Designing a nanobody against an Alphaproteobacteria toxin

The target is a toxin from Alphaproteobacteria: MRRLDFARAALADLDAIYRHSLTEFGEAQADHYAGMIDAAFQLLAEFPEAGVLVPDRVDGLRRRNVGAHAILYQALTNRVRIVRLLHQRMDPNRHL

The binder starts as this nanobody: QVQLQESGGGLVQAGGSLRLSCAASGGTSSIRLMAWFRQAPGKAREFAAGISVKTGSTDYEDSVKGRFTISRDNAKNTMYLQMNSLKPEDTAVYYCAASTSVVTVVTSSPENYNYWGKGTQVTVSS

Backbone model:
Amino acid sequence: MRRLDFARAALADLDAIYRHSLTEFGEAQADHYAGMIDAAFQLLAEFPEAGVLVPDRVDGLRRRNVGAHAILYQALTNRVRIVRLLHQRMDPNRHL
Amino acid sequence: QVQLQESGGGLVQAGGSLRLSCAASGGTSSIRLMAWFRQAPGKAREFAAGISVKTGSTDYEDSVKGRFTISRDNAKNTMYLQMNSLKPEDTAVYYCAASTSVVTVVTSSPENYNYWGKGTQVTVSS
Repeated sequence: MRRLDFARAALADLDAIYRHSLTEFGEAQADHYAGMIDAAFQLLAEFPEAGVLVPDRVDGLRRRNVGAHAILYQALTNRVRIVRLLHQRMDPNRHL
Repeated sequence: QVQLQESGGGLVQAGGSLRLSCAASGGTSSIRLMAWFRQAPGKAREFAAGISVKTGSTDYEDSVKGRFTISRDNAKNTMYLQMNSLKPEDTAVYYCAASTSVVTVVTSSPENYNYWGKGTQVTVSS
């Protein structure tokens, strides 16, 4: 099981997702959605190659969907680095 | 504003044990993660152990796994690090760290923690 590491932009994405969920749906739903995202991070820590490679890149960036968002991450030798969380309709290559 | 106070450091013989404490105060309901980092002379600060406040899940640096145990008393807002079978290479300043981001999965990067204690010295003599 590899260790998780978060880029600053990924932490900002998570904060924004939580604040939006809290405002629109209340605390219970925001916490539930955050829990779904955390479970997806744990899955990636256990199975780093579970996400699909993002096409047209050389940096090994992978994508795994959770709810309405995509987790963009790298499966590194000793860790899984969470790079961004983007809404599923967003093009990763335009929003990295 | 979260404040963190470490205690329990000191001098110990190799093979011995120490228990570190980190008491958290101020704004503690927002803490999602707590961790111990350590810094040996001339080295970068490195992750030793972490705990998720919400889930109780723990993680450890490989060099301390099986020897160190992190735990937390939620009622006292206090985190502990039980350090057994201490080695001279465990000599370092040990820092308590906390994160108030929404992430509840333990992370090993110091930049993912936004509150820090002043540190407590642990010295293991051979």

All structures and binding effects described here are computed predictions, not experimental observations.

Does p.Thr104Ile + p.Val105Thr, in the nanobody's CDR3 loop, make it a better binder? No, it is predicted to be no different. Ile104 trades a hydrogen bond to target Asp38 for simple packing, while the more polar Thr105 keeps target Leu4 but loses Asp38 and Gln42. The salt bridge from binder Glu61 to target Arg3 also goes. The starting design remains the reference, the best design so far, on which each step builds.

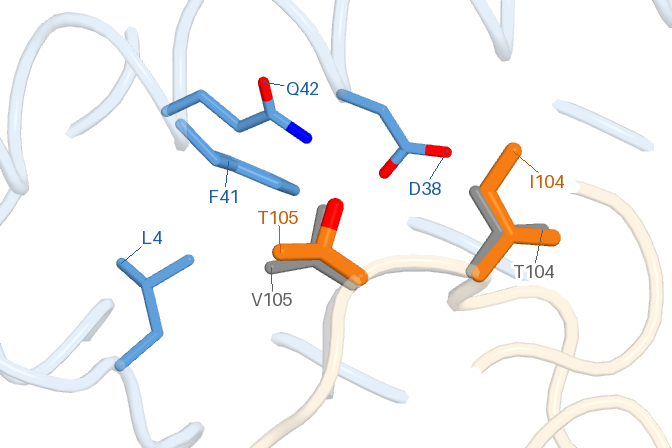
Close-up of p.Thr104Ile + p.Val105Thr, with old side chains gray, new ones orange, and target Leu4, Asp38, Phe41 and Gln42 blue. Throughout, dashed lines are the polar contacts of just the one model drawn; the text counts only contacts that most of the models share.

Does p.Glu111Phe + p.Asn112Ala help or hurt? It hurts predicted binding. In the reference, binder Glu111 only grazes the target, but Asn112 hydrogen-bonds to the backbone of target Phe6 and rests against Phe6 and Leu11. The variant cannot be placed reliably on the target. Losing the asparagine's amide is a plausible cause, though the two substitutions are not separated.

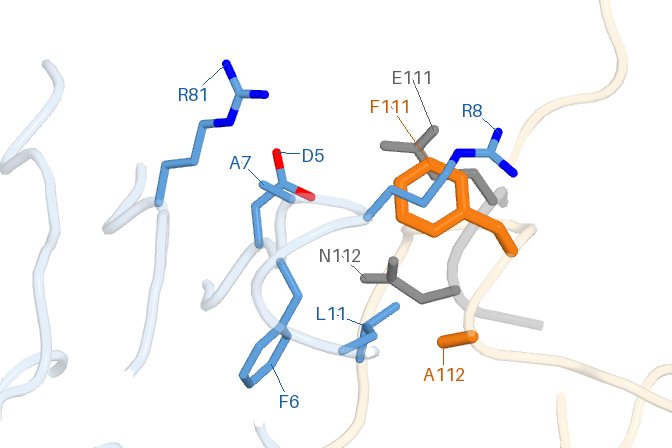
The p.Glu111Phe + p.Asn112Ala sites beside target Phe6, Arg8, Leu11 and Arg81.

How would p.Ser101Phe change the interaction with the target? It is predicted to strengthen it. The small CDR3 serine hardly reaches target Leu11 and Asp15, whereas phenylalanine lies against Leu11, probably covering nonpolar surface on that helix. Binder Val102 shifts its contact from target Leu14 to Asp15, and binder Thr104 gains a backbone hydrogen bond to target Asp38. This design becomes the reference.

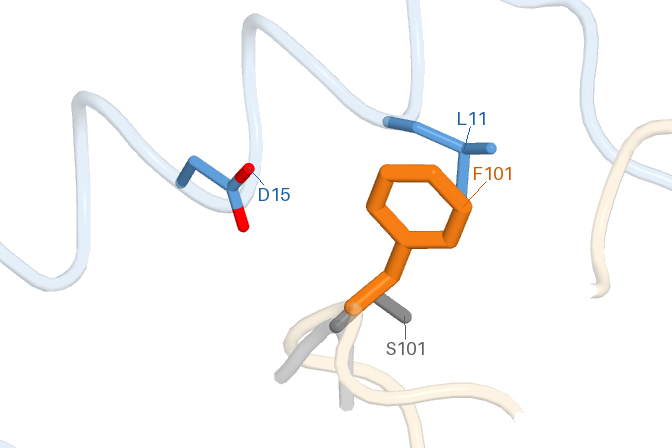
The p.Ser101Phe site with target Leu11 and Asp15.

Does p.Asn112Trp make this nanobody a better binder? No, it is predicted to be a far worse one. Asparagine supplies a hydrogen bond to the backbone of target Phe6, and with tryptophan no dependable binding arrangement emerges. This single substitution suggests that the site suits a compact polar side chain much better than a bulky ring.

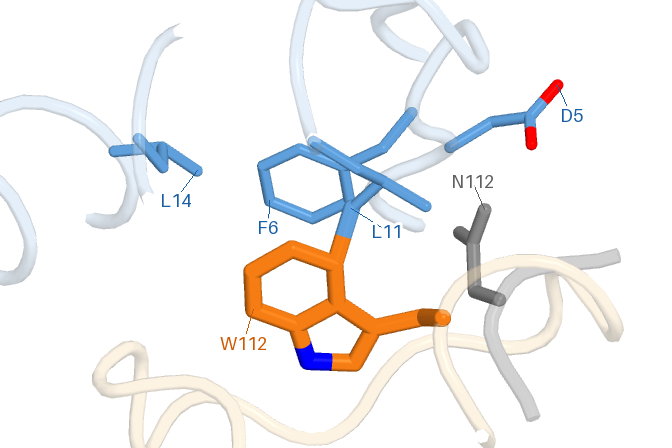
The p.Asn112Trp site with target Asp5, Phe6, Leu11 and Leu14.

Does p.Phe101Asn + p.Val102Tyr help or hurt? Neither, in the prediction. Asn101 still touches target Leu11, and Tyr102 keeps the valine's contacts with target Asp15 and Tyr18 while adding a backbone hydrogen bond to Asp15. Binder Thr104 loses its backbone bond to target Asp38, so gains and losses may cancel. The reference keeps Phe101 and Val102.

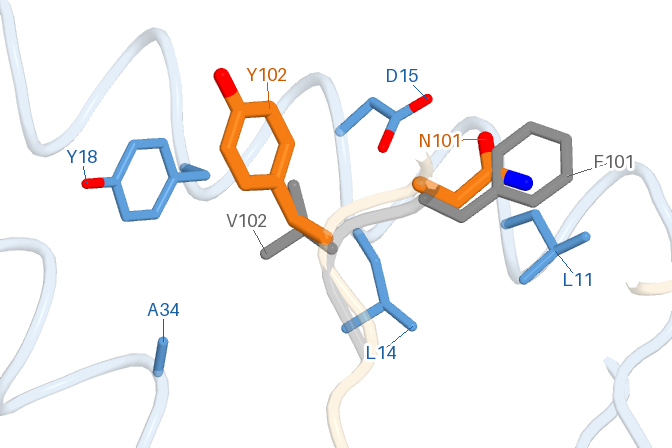
The p.Phe101Asn + p.Val102Tyr sites beside target Leu11, Asp15 and Tyr18.

How would p.Thr104Asp change the interaction? It is predicted to strengthen it greatly. Asp104 keeps the backbone hydrogen bond to target Asp38, but gives up the threonine's side-chain bond and brings two normally repelling negative charges close together. Binder Val105 gains contact with target Phe6, so the loop may settle more favorably, but the contacts do not explain so large a gain. Asp104 joins Phe101 in the reference.

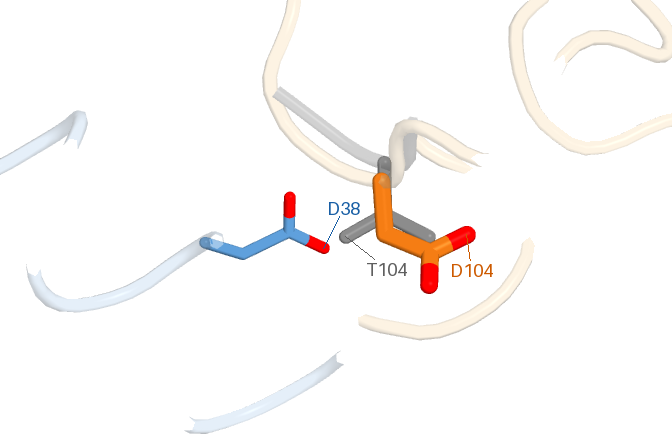
The p.Thr104Asp site with target Asp38.

Does p.Val106Ile make a better binder? No, predicted binding is about the same. Both side chains only brush target Leu4, so the extra carbon at this CDR3 position apparently finds little to cover. Val106 stays.

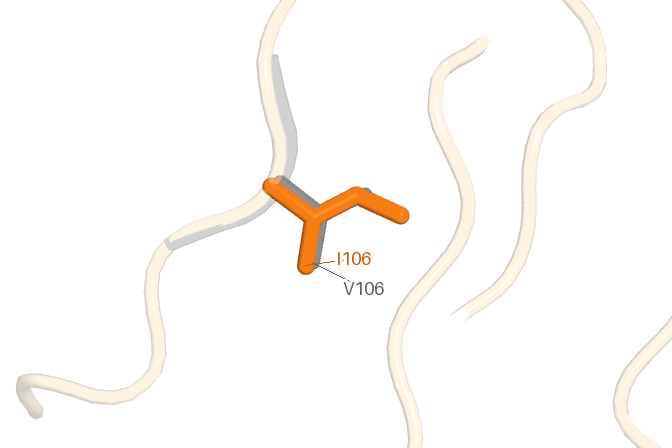
The p.Val106Ile site, with no target residue near enough to be drawn.

Does p.Arg32Lys, in CDR1, help or hurt? It is predicted to hurt. Arginine makes glancing contact with target Tyr18, while lysine keeps the positive charge but has no consistent partner on the target. So faint a contact hardly explains the decline, and the reference retains Arg32.

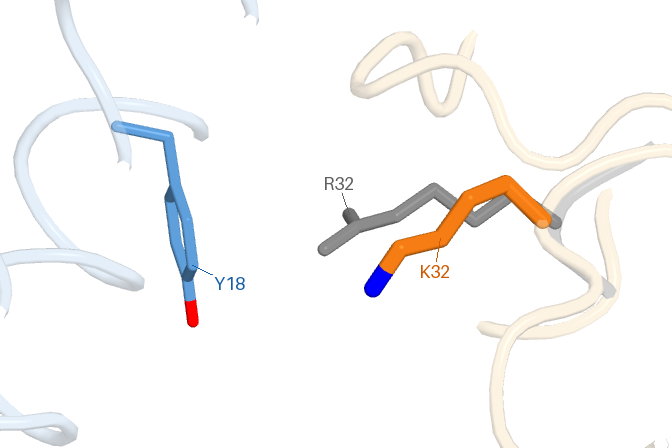
The p.Arg32Lys site with target Tyr18.

How would p.Val103Ile + p.Asn112Arg change the interaction? It is expected to weaken it severely. Both original residues lean on target Phe6, and the variant has no trustworthy placement from which to read new contacts. A long, charged arginine may be unable to reproduce the asparagine's bond to the target backbone, although this step alone cannot assign blame.

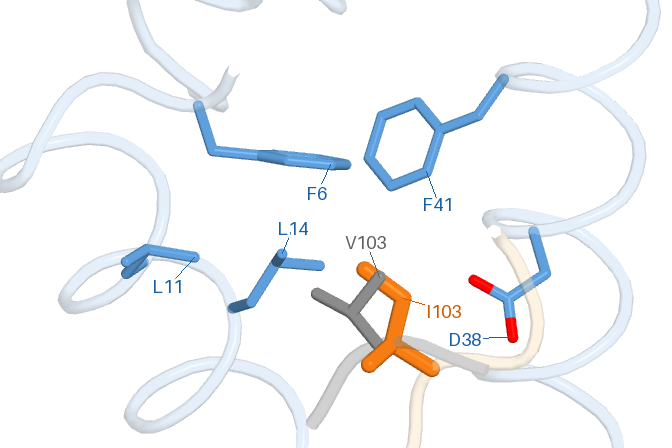
The p.Val103Ile site with target Phe6, Leu11, Leu14, Asp38 and Phe41.

Does p.Phe101Tyr make this a better binder? No, it is modelled as no different. Either ring rests on target Leu11, and the added hydroxyl brings no evident new bond. Neighboring binder Val102 loses its packing and backbone hydrogen bond with target Asp15, at no clear net cost. Phe101 stays.

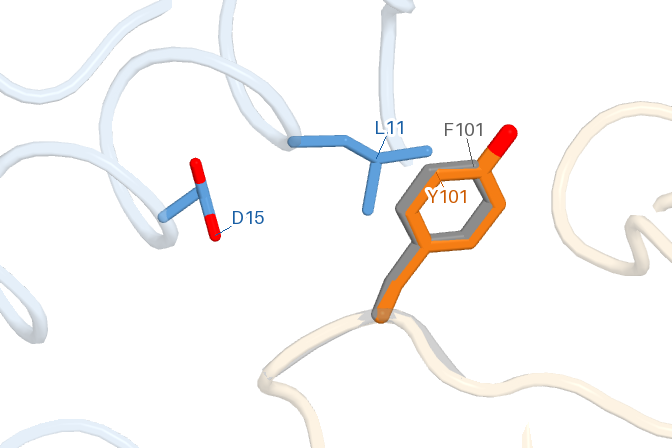
The p.Phe101Tyr site with target Leu11 and Asp15.

Does p.Asp104Phe + p.Ser108Glu help or hurt? It hurts, by prediction. Glu108 forms salt bridges with target Arg3 and Arg79 but lacks the serine's backbone pairing with target Leu4. Phe104 touches target Asp38 without hydrogen-bonding to it, and binder Val102 and Val105 let go of target Asp15 and Asp38, respectively. These losses seem to outweigh the new charge pairs, and neither substitution is kept.

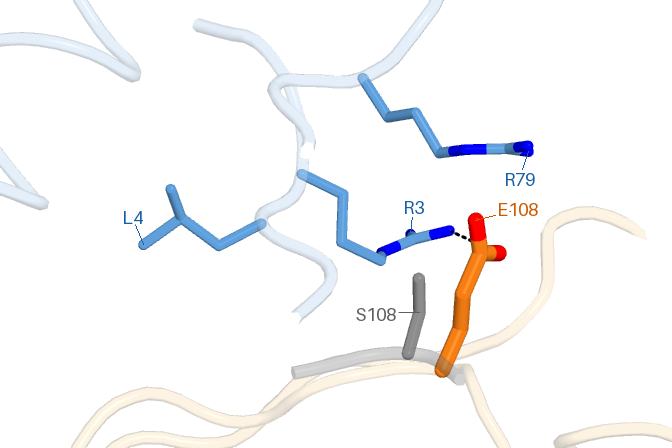
The p.Ser108Glu site with target Arg3, Leu4 and Arg79.

How would p.Val105Phe change the interaction? The prediction is that it likely wouldn't. Valine sits among target Leu4, Phe6, Asp38, Phe41 and Gln42. The larger ring reaches target Met1 and Ala45 but leaves Phe6 and Asp38, apparently exchanging one patch of surface for another. The reference keeps Val105.

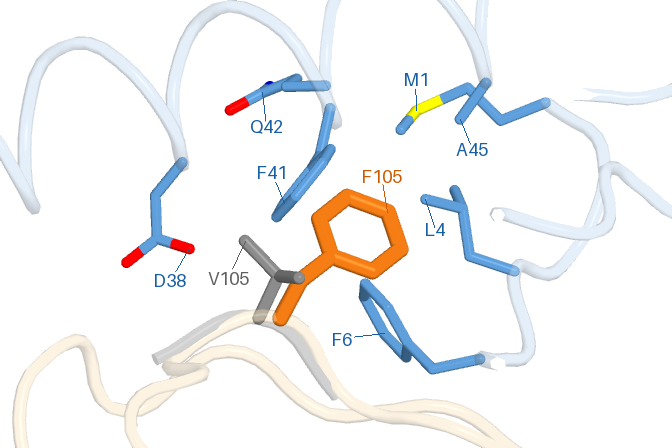
The p.Val105Phe site amid target Met1, Leu4, Phe6, Asp38, Phe41, Gln42 and Ala45.

Does p.Val103Ile + p.Ser108Ala make a better binder? No, computed binding is much the same. Ile103 keeps target Phe6 and adds Leu11, while Ala108 only skims target Arg3 and Leu4, and binder Asp104 loses its backbone bond to target Asp38. The reference stands. Since Ile103 is tolerated here, Arg112 is the likelier cause of the earlier pair's decline.

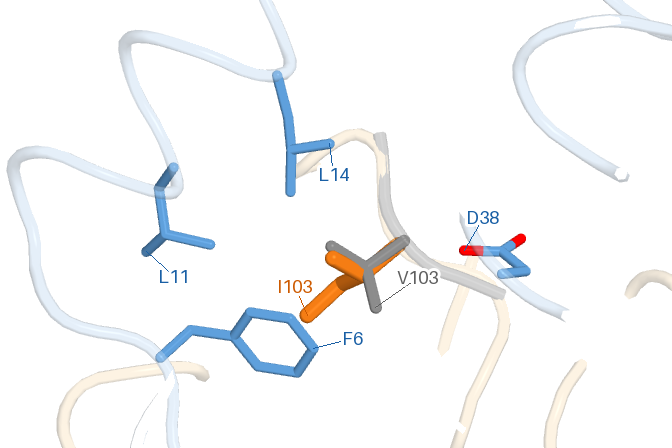
The p.Val103Ile site with target Phe6, Leu11, Leu14 and Asp38.

Does p.Asp59Glu, in CDR2, help or hurt? It is predicted to do neither. Aspartate forms a salt bridge with target Arg3, which the longer glutamate does not maintain despite having the same charge. That bridge probably contributes little, as is common for charge pairs that compete with water. Asp59 stays.

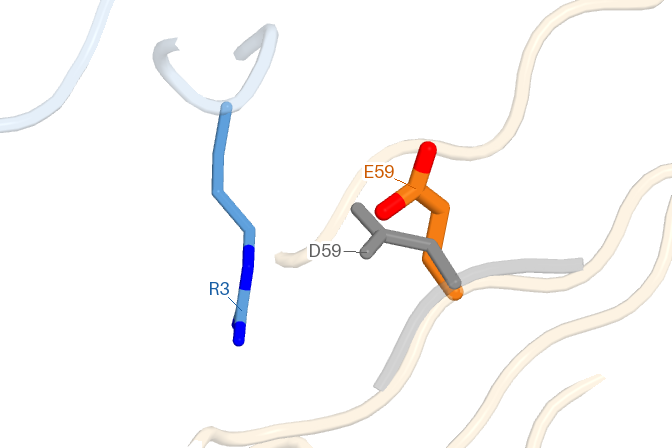
The p.Asp59Glu site with target Arg3.

How would p.Val102Thr + p.Asn112Leu change the interaction? It would greatly weaken it, according to the prediction. Thr102 keeps target Tyr18 and reaches Ala34 but loses Asp15. Leu112, whose side chain cannot hydrogen-bond, leaves target Phe6 for Leu11, and binder Val105 loses target Phe6 and Asp38. This fits a need for Asn112, though Thr102 may share the blame. Neither is carried forward.

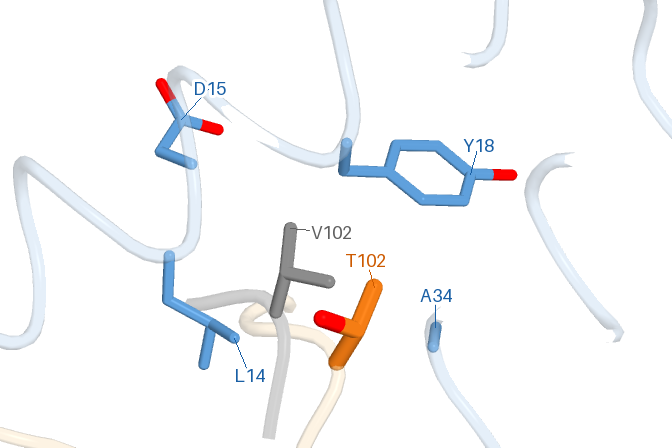
The p.Val102Thr site with target Leu14, Asp15, Tyr18 and Ala34.

Does p.Val103Leu + p.Ser109Asp make a better binder? No, it is expected to bind about as well. Leu103 extends the nonpolar contact with target Phe6 to Leu14 and Phe41, but binder Val105 loses target Leu4 and Phe6. Asp109 gains a salt bridge to target Arg81 while placing its charge beside target Asp5, the serine's partner. These effects may offset one another, and the reference is unchanged.

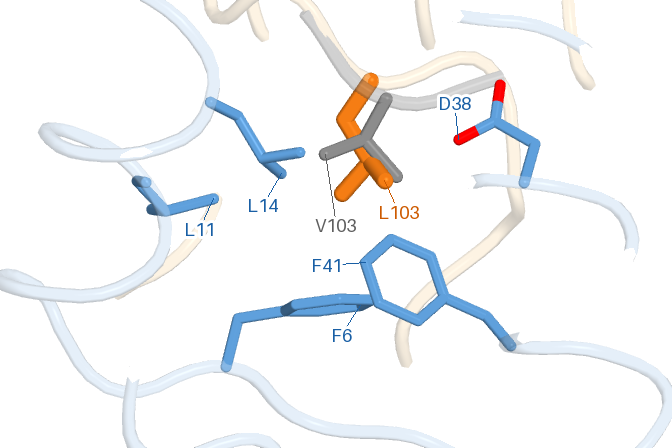
The p.Val103Leu site with target Phe6, Leu14 and Phe41.

Does p.Ser108Tyr help or hurt? Neither, as modelled. Tyrosine lies against target Arg3, as serine does, but without the backbone pairing to target Leu4. Binder Thr107 also loses its hydrogen bond to that leucine's backbone, and binder Asp59 its salt bridge to target Arg3. The broad ring may compensate, but the reference stays as it is.

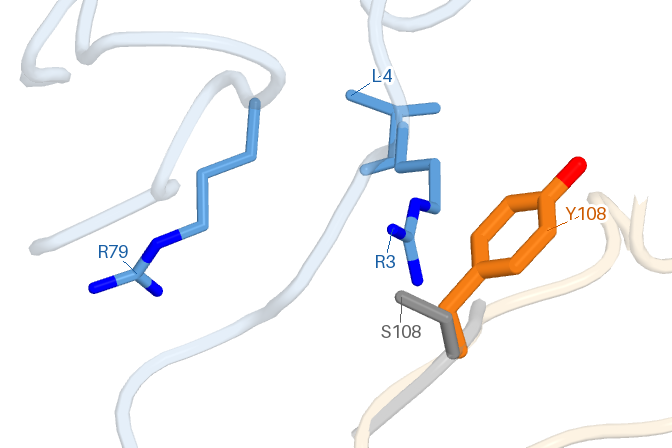
The p.Ser108Tyr site with target Arg3, Leu4 and Arg79.

How would p.Ser108Tyr + p.Ser109Val change the interaction? It is predicted to strengthen it. Tyr108 again rests on target Arg3, with the backbone pairing and binder Asp59's bridge lost, and Val109 takes over the serine's contact with target Asp5. This time binder Thr107 shows no loss of its bond. Since Tyr108 alone is neutral, valine appears to make the difference, at least alongside tyrosine. Its branched side chain may favor an extended backbone beside the target strand, though the contacts do not establish this. Both substitutions enter the reference.

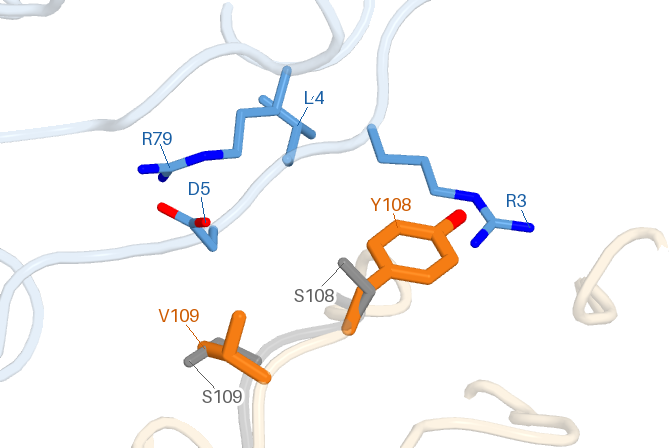
The p.Ser108Tyr + p.Ser109Val sites beside target Arg3, Leu4, Asp5 and Arg79.

Does p.Phe101Val + p.Asn112Trp make a better binder? No, a far worse one is predicted. The pair removes the ring on target Leu11 and the amide bonded to target Phe6, and no convincing complex results. Trp112 is already very damaging alone, so the effect of Val101 cannot be judged. Neither is kept.

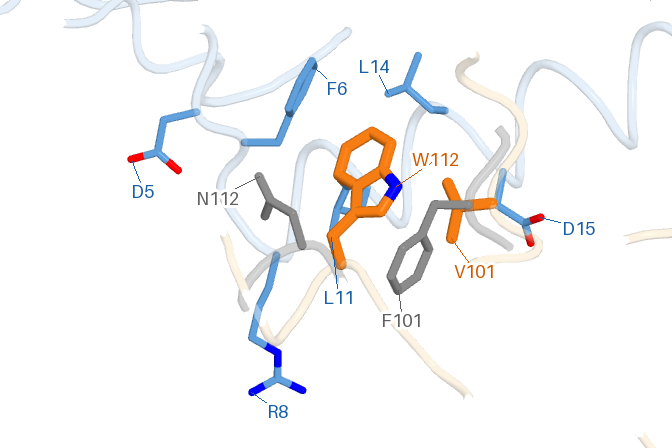
The p.Phe101Val + p.Asn112Trp sites beside target Phe6, Leu11 and Asp15.

The best design overall carries p.Ser101Phe + p.Thr104Asp + p.Ser108Tyr + p.Ser109Val. It is predicted to bind far better than the starting nanobody, and its interface is modelled with confidence.

Its sequence is: QVQLQESGGGLVQAGGSLRLSCAASGGTSSIRLMAWFRQAPGKAREFAAGISVKTGSTDYEDSVKGRFTISRDNAKNTMYLQMNSLKPEDTAVYYCAASTFVVDVVTYVPENYNYWGKGTQVTVSS

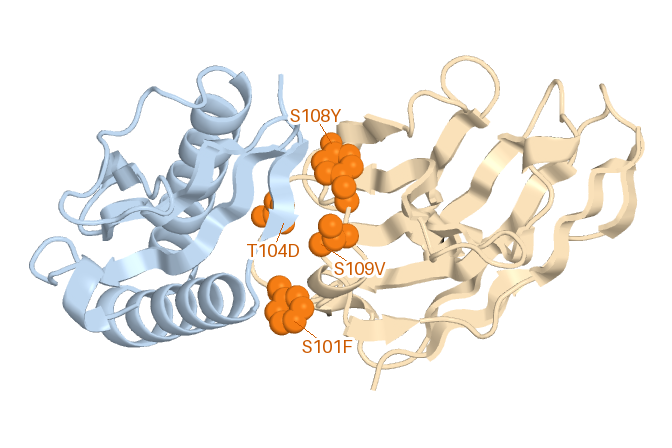
The whole final complex, with the target pale blue, the binder pale orange and the side chains that differ from the start as orange spheres.

Against this target, the predictions favor a CDR3 that spans the strand from Arg3 to Phe6 and the neighboring helices. On the helical side, they favor an aromatic residue at binder position 101 against target Leu11, although asparagine holds level when paired with Tyr102. Valines suffice at binder positions 102, 103 and 105, covering target Tyr18, Phe6 and Leu4, and larger side chains there bring no net gain in the combinations tried. Aspartate is strongly favored at binder position 104, even beside target Asp38, for reasons that remain unclear.

Along the strand, the predictions favor binder Tyr108 and Val109 together against target Arg3 and Asp5, and a compact amide, binder Asn112, bonded to the backbone of target Phe6. Above all, they argue against replacing that asparagine, since every variant lacking it fares worse. They also disfavor lysine in place of binder Arg32, and Phe104 combined with Glu108. Designs with added salt bridges show no predicted gain, so charge pairing alone is a poor guide at this site.